Designing a minibinder against D-lyxose ketol-isomerase

The target is D-lyxose ketol-isomerase, represented by this sequence: MMTKEEVAYWRQQAADALNVAGIVIREDEAAEIEIADFGLGQFVQTGLAVLVYVNTARVCAKELVMVPGQTCPEHRHPTVGDATGKEETFRCRWGEVYLVVPGEPTAAPRAKPPASREHTYTVMREVVLKPGDQYTLMPDTLHWFQAGPQGAIVSEFSTTSTDERDVFTDPEIERAPQVEG

The starting design is a minibinder of 93 residues: SGGIKYTKEELKAILEKGLDQPVPDEVSDKIADILQPMSFEEEPDLQLLIEKAEKLLAEVEKSDVKYKSQIMEGINTVIWRAKTLKAKEERAQ

A model of the two together, with the target as the first chain:
């Protein structure tokens, strides 16, 4: 469980990384950066910093900021009733990100599942995204991703985002943000 | 709550958390000893800290030290933070 101080610290680090990379953000956007540890209490190993520019009934735009080697665990964006799941495009803006998806396993992958949780990572086809590279994930596609040794910044462009409906392979994961109070 | 700085103890705690398991005291002490030269309090010159950390990373990578990959993850995170802070200072005014 992250303290308020730890959240404020990592929020500031993410905001600084965005600005240093030349991605201009407003102070109110920086103040709202989500710091997700997925309920595992190991943010640097398994975590994600998320800035949301906009999330409407039709479109969503985010920045994802990742420390070196950080993993966002395997999940999918399900179709729920008549609501088609999120279609999203990852575009690497800085560093490298290793996006892992279904298909023929990559023989020598750069990404490695976090120690002690290997059994909750089931897709093994690695797509390396360097600055300017992008990849589009269709709804219901299992994926996980990991930052390279210098960290990563990834712009995410998608249809409406409903993160609370994400389905994680690891049953111990809790996506909902912590609420004070 | 020491603000934005990491002490030796805080850096050690981050690394032990990243190991996702308890470790013997002797291993925990060794990890801290390896990372102590990269303490922001002991090396406030960020450029020099980065250079020392990058050199140490290369030495650890070539070694057979116990818990090598966890130590390298910690060093990389220190380098990342130091580079970010240095770039932030350079953009100011």

The site combines a helical stretch of the target, from Glu5 to Val20, with loop residues Gly41 to Gln45, the segment from Val65 to Gly69, and neighbours such as Trp94 and Ala115. All the structures and binding outcomes here come from computation, and none from measurement.

Each variant is made from the incumbent, the best design so far, and compared with it. Mutations always refer to the binder. Our first incumbent is the starting design, which has no reliable placement on the target.

What does Trp80Val, in the binder's fourth helix, do? Prediction: computed binding goes down, so tryptophan stays. A broad aromatic ring gives way to a small branched side chain less suited to helices. Either change could matter, but neither design docks convincingly enough to tell.

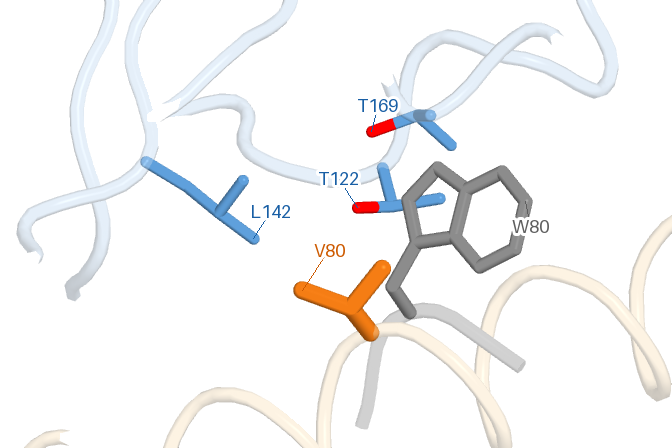
Trp80Val near target Thr122, Leu142 and Thr169, with the old binder laid onto the new pose; close-ups show the old side chain gray, the new one orange and target residues blue. These views use one predicted model apiece and draw its polar contacts as dashes; a bond that most other predictions lack is treated as absent in the text.

How about Asn76Glu, a turn earlier in that helix? Prediction: computed binding falls, and we keep asparagine. The mutation adds length and a negative charge, but with both poses uncertain, no contact accounts for the loss.

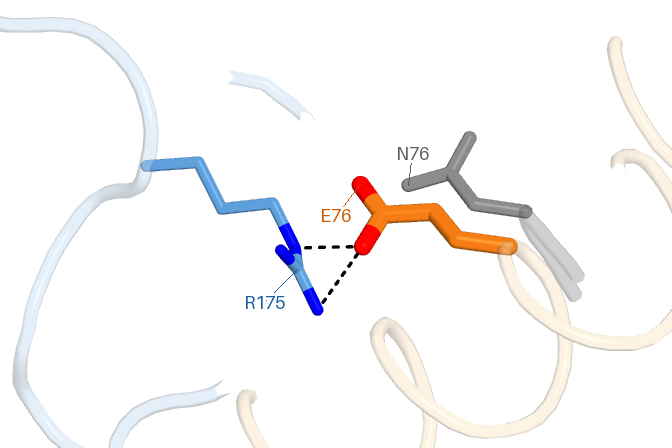
Asn76Glu near target Arg175, with the old binder laid onto the new pose.

What follows from Asp20Thr, in a binder loop? Prediction: computed binding goes down, leaving the incumbent in place. Threonine removes a charge and branches close to the backbone. Where either side chain meets the target is unresolved.

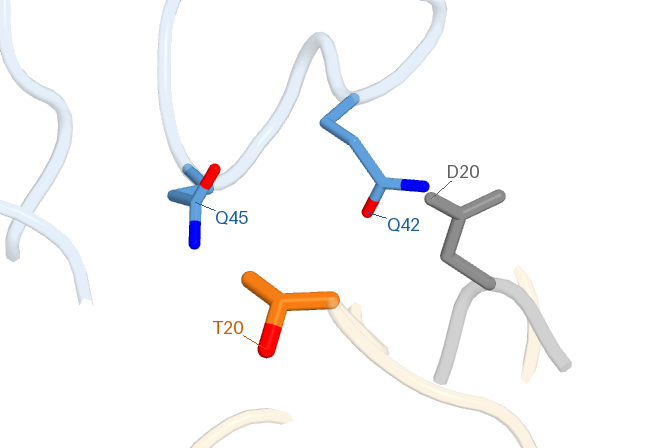
Asp20Thr near target Gln42 and Gln45, with the old binder overlaid on the new pose.

And Lys88His, late in the fourth helix? Prediction: computed binding drops, so lysine remains. Histidine is shorter and mostly uncharged, but without a dependable pose we cannot say whether reach or charge matters.

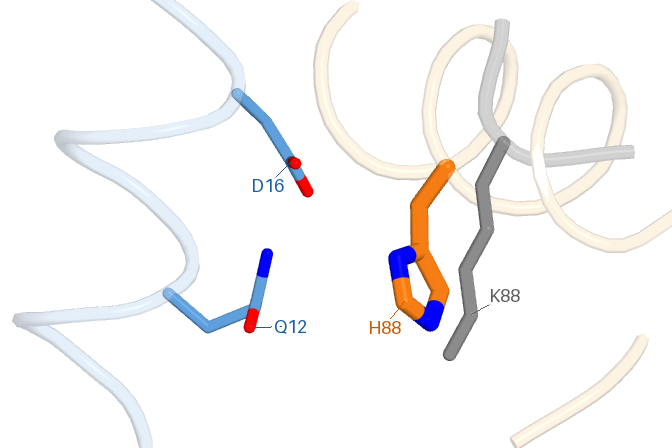
Lys88His near target Gln12 and Asp16, with the old binder overlaid on the new pose.

What happens with Arg81Gln, in the middle of that helix? Prediction: computed binding is about the same, and the incumbent stands. There are no trustworthy contacts to compare, though the tie suggests that the positive charge is dispensable.

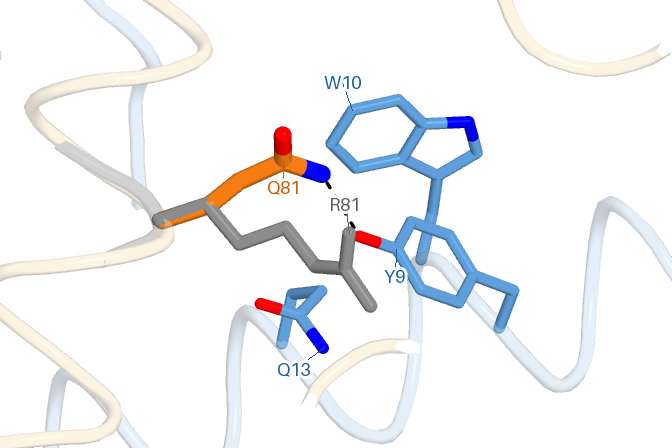
Arg81Gln with target Tyr9, Trp10 and Gln13.

How does Arg91Asn, near the helix's end, fare? Prediction: computed binding hardly moves, and arginine is retained. A short neutral amide does about as well as a long cation, and the binder's placement remains uncertain.

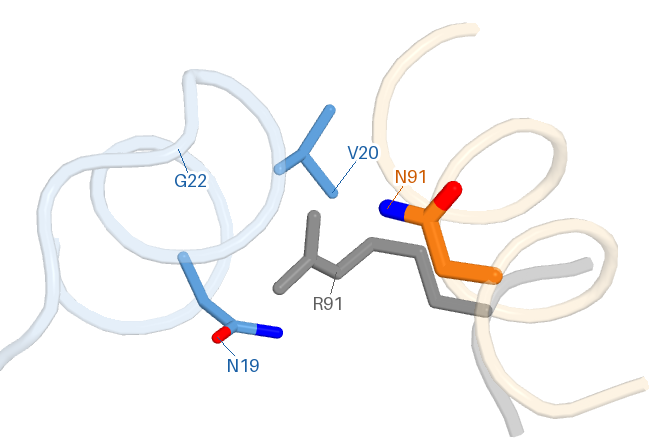
Arg91Asn with target Asn19, Val20 and Gly22.

What if Lys88Tyr puts an aromatic ring on the fourth helix? Prediction: computed binding goes down, and the variant is set aside. Like histidine, tyrosine gives up a flexible, positively charged side chain, although no reliable pose shows what that side chain does.

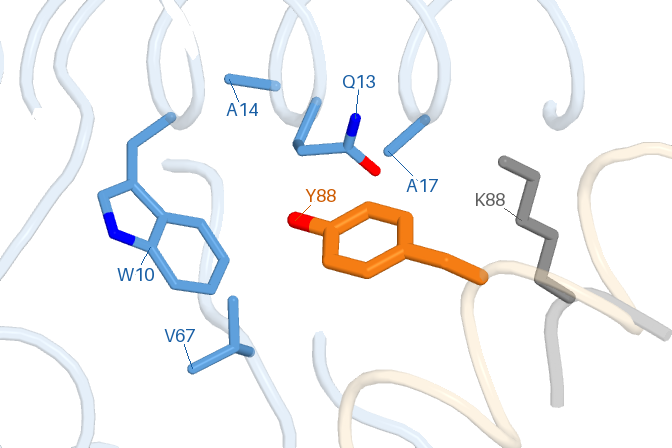
Lys88Tyr near target Trp10, Gln13, Ala17 and Val67, with the old binder laid onto the new pose.

What about reversing a charge on that helix with Arg81Glu? Prediction: computed binding declines, so the starting design holds. Since neutral glutamine is tolerated, the negative charge may be responsible, but the docking is too uncertain to show why.

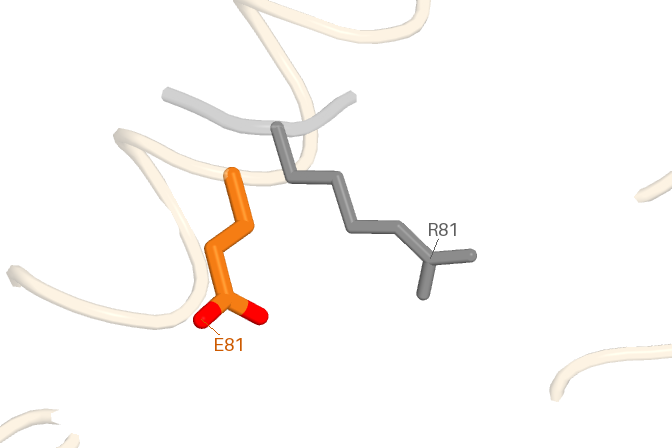
Arg81Glu, with the old binder laid onto the new pose and no target residue close enough to draw.

Where does Glu73Asn, earlier in the fourth helix, take us? Prediction: computed binding goes up, and this variant becomes the incumbent. The binder now has a credible pose, in which its Asn73 grazes target Gly69. So faint a contact explains little; perhaps a shorter, uncharged side chain is easier to accommodate there.

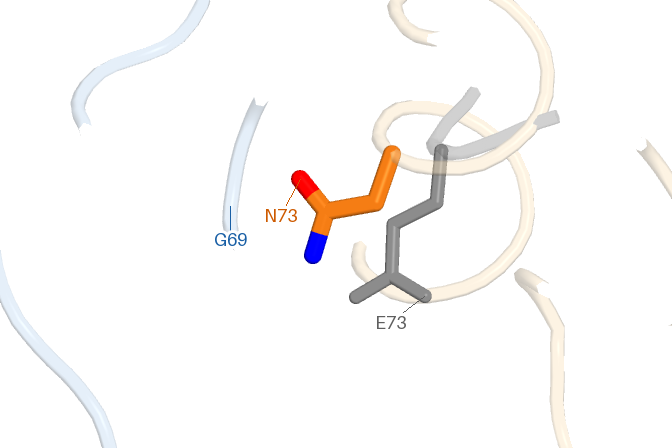
Glu73Asn with target Gly69.

What does Thr84Tyr do, further along the same helix? Prediction: computed binding goes down sharply, and threonine stays. Binder Thr84 rests against target Asp16, whereas the tyrosine variant has no settled pose. A likely reading is that the two helices lie too close for a bulky ring.

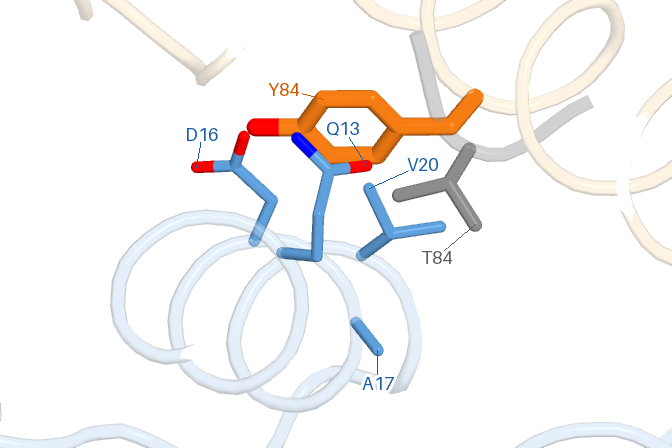
Thr84Tyr near target Gln13, Asp16, Ala17 and Val20, with the variant laid onto the earlier design's pose.

How does the fourth helix respond to Arg81Leu? Prediction: computed binding goes up sharply, and leucine is carried forward. Arginine lies against target Tyr9 and hydrogen-bonds to it; with leucine, the pose shifts and the side chain nestles against target Trp10 and Gln13. This partly aromatic patch seems to prefer a compact hydrophobic group, which fits glutamine's tie and glutamate's loss in the starting design.

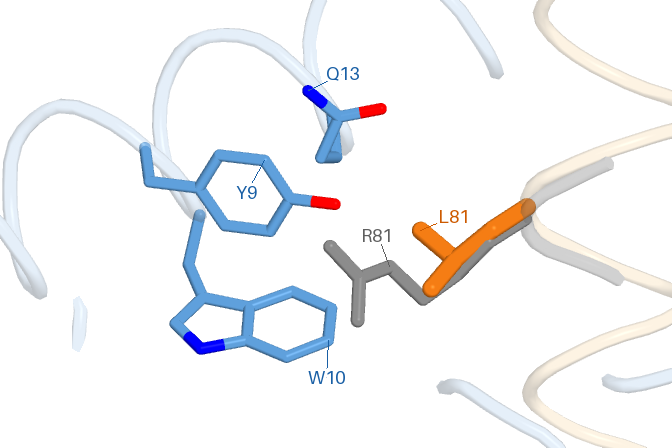
Arg81Leu with target Tyr9, Trp10 and Gln13.

What about Ser39Met, in the second helix? Prediction: computed binding rises, giving a new incumbent. Serine makes no consistent contact, while methionine reaches target Tyr9. Its flexible nonpolar chain suits an aromatic ring, and apparently outweighs the loss of packing between binder Asn76 and target Pro149.

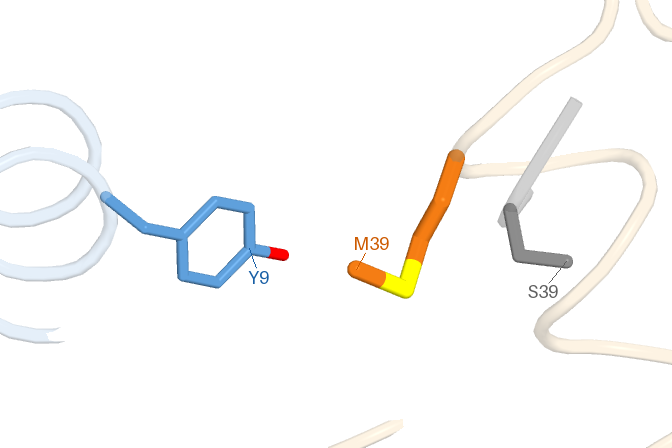
Ser39Met with target Tyr9.

How does Lys88Tyr fare in this incumbent's fourth helix? Prediction: computed binding falls steeply, so we keep lysine. Binder Lys88 lies along target Asp16 and forms a salt bridge with it. Tyrosine presses against target Asp16 and Asn19 but cannot pair charges. Losing the positive charge could also explain both earlier results at this position.

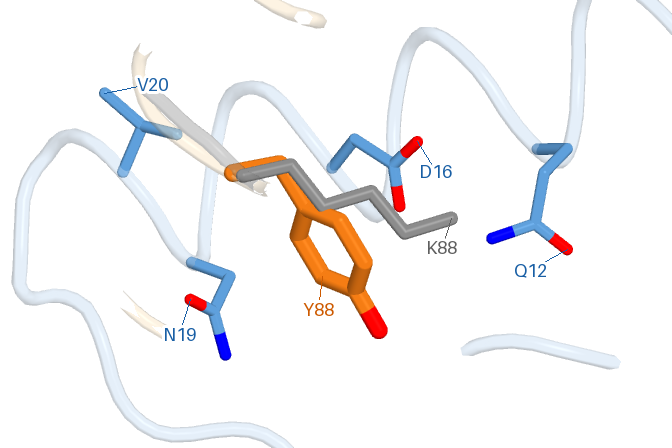
Lys88Tyr with target Gln12, Asp16, Asn19 and Val20.

What comes of Gln70Glu, near the start of the fourth helix? Prediction: computed binding is essentially unchanged, and glutamine stays. A glancing contact with target Ala115 gives way to a salt bridge with target Lys112. The new pair may only just repay the cost of drawing its charges away from water.

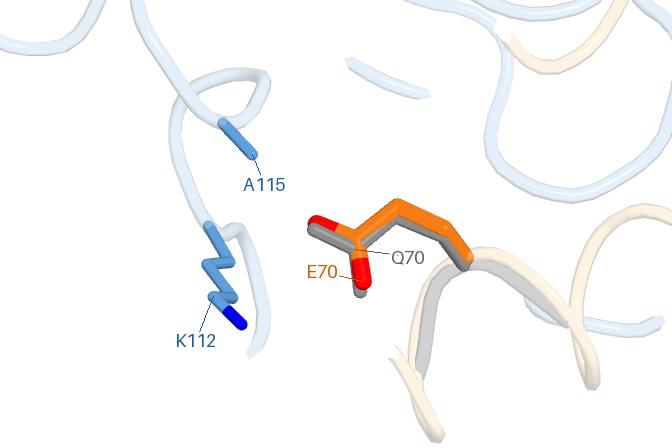
Gln70Glu with target Lys112 and Ala115.

And Leu19Trp, in the first helix? Prediction: computed binding goes down, and leucine remains. The backbone of binder Leu19 hydrogen-bonds to target Gln45, which tryptophan only brushes. Binder Asp20 gains a hydrogen bond to target Ser116, but binder Met39 loses its packing against target Tyr9. The larger ring seems to disturb the fit beyond its own position.

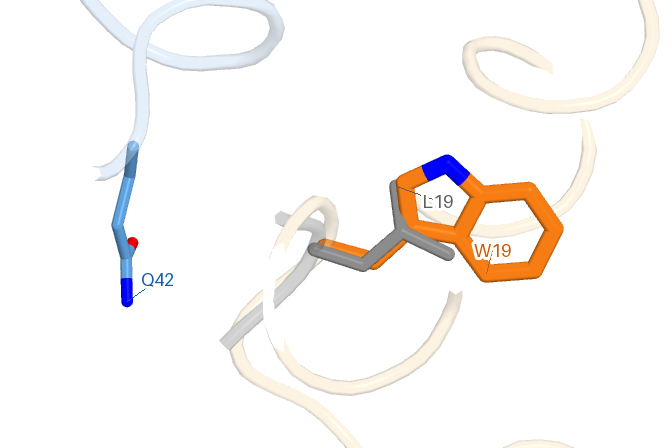
Leu19Trp with target Gln42.

What does Asp20Gly do in the adjoining loop? Prediction: computed binding goes up, and glycine joins the incumbent. Aspartate sits against target Gln42 and hydrogen-bonds to it through its backbone; glycine merely skims target Gln42 and Gln45. Nearby, however, binder Gly18 gains backbone-to-backbone hydrogen bonds with target Val44 and Gln45, and binder Lys17 bonds to the backbone of target Met1. Glycine's flexibility, which threonine lacks, plausibly lets these neighbours settle.

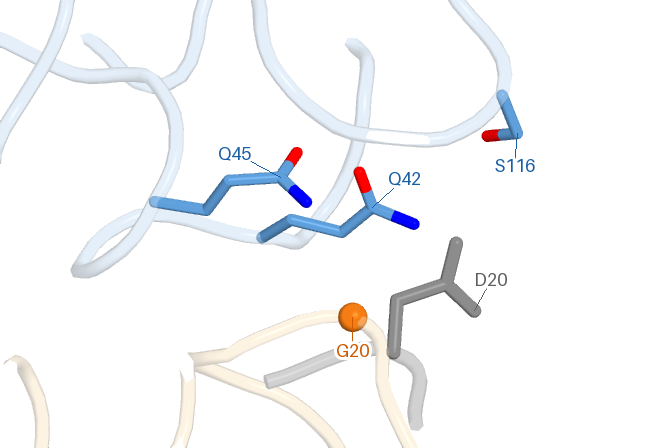
Asp20Gly with target Gln42, Gln45 and Ser116.

What if Ile14Lys adds a charge to the first helix? Prediction: computed binding climbs, and the mutation is kept. Isoleucine has no lasting contact, whereas lysine forms a salt bridge with target Glu6. Its length and charge probably bring an idle position into the interface.

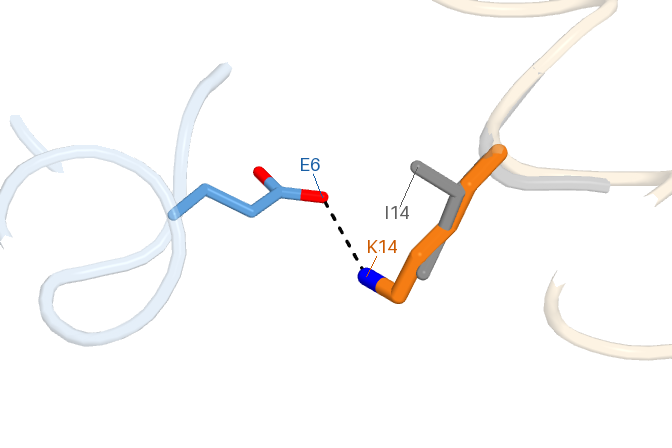
Ile14Lys with target Glu6.

How about Gln21Tyr, in the loop after that helix? Prediction: computed binding stays about level, so the incumbent is unchanged. Glutamine lightly touches target Gln45 and Ala115. Tyrosine packs against both, hydrogen-bonding to the former and to the backbone of the latter. The contacts alone do not explain why this brings no gain.

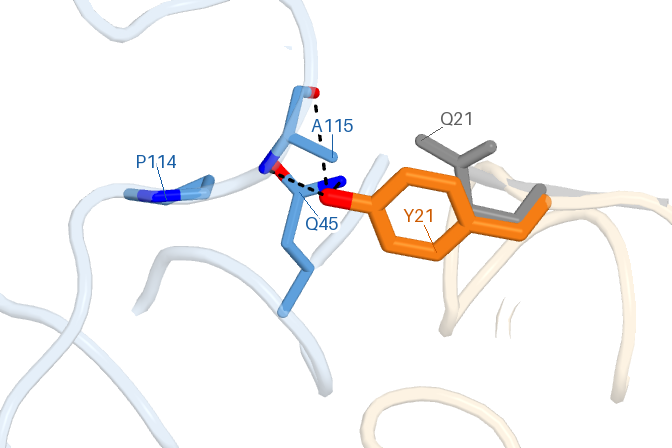
Gln21Tyr with target Gln45, Pro114 and Ala115.

The best design in the series carries Ile14Lys/Asp20Gly/Ser39Met/Glu73Asn/Arg81Leu. Its computed binding is far above that of the start, and its interface is predicted with confidence.

Its sequence is: SGGIKYTKEELKAKLEKGLGQPVPDEVSDKIADILQPMMFEEEPDLQLLIEKAEKLLAEVEKSDVKYKSQIMNGINTVIWLAKTLKAKEERAQ

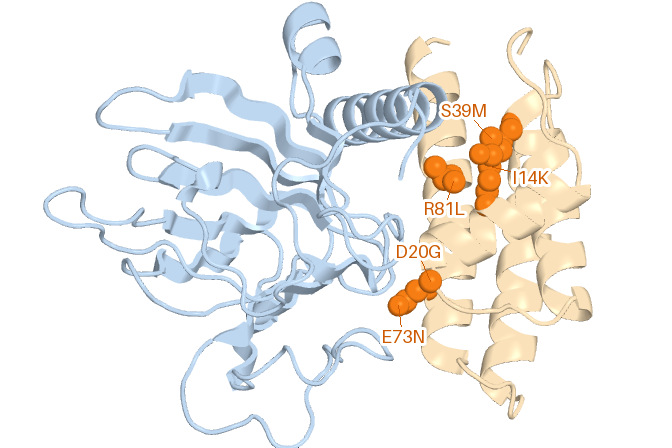
The whole final complex, with the target pale blue, the binder pale orange and side chains that differ from the start as orange spheres.

What, then, does this target want from a binder? The predictions favor an interface built around the binder's fourth helix. There, a large aromatic Trp80 spans target Gln13, Ala17, Val67, Pro68 and Trp94, and a hydrophobic Leu81 meets target Tyr9, Trp10 and Gln13. A small Thr84 fits against target Asp16 and Ala17, a positive Lys88 pairs with target Asp16, and a short, neutral Asn73 sits on target Gly69. Binder Asn76, Thr77, Ala87 and Arg91 add packing around them.

Beyond that helix, the predictions favor binder lysines at 14 and 17 facing target Glu6, a long nonpolar side chain at 39 reaching target Tyr9, and glycine at 20, beside the stretch of backbone that bonds to target Val44 and Gln45.

In the binder, they disfavor valine at 80, bulky rings at 19 or 84, threonine at 20, glutamate at 73, 76 or 81, and loss of the positive charge at 88, although several of those comparisons lack a reliable pose. Extra contacts from binder positions 70 and 21 leave computed binding about where it is, so a new contact is best judged by its effect on the whole interface.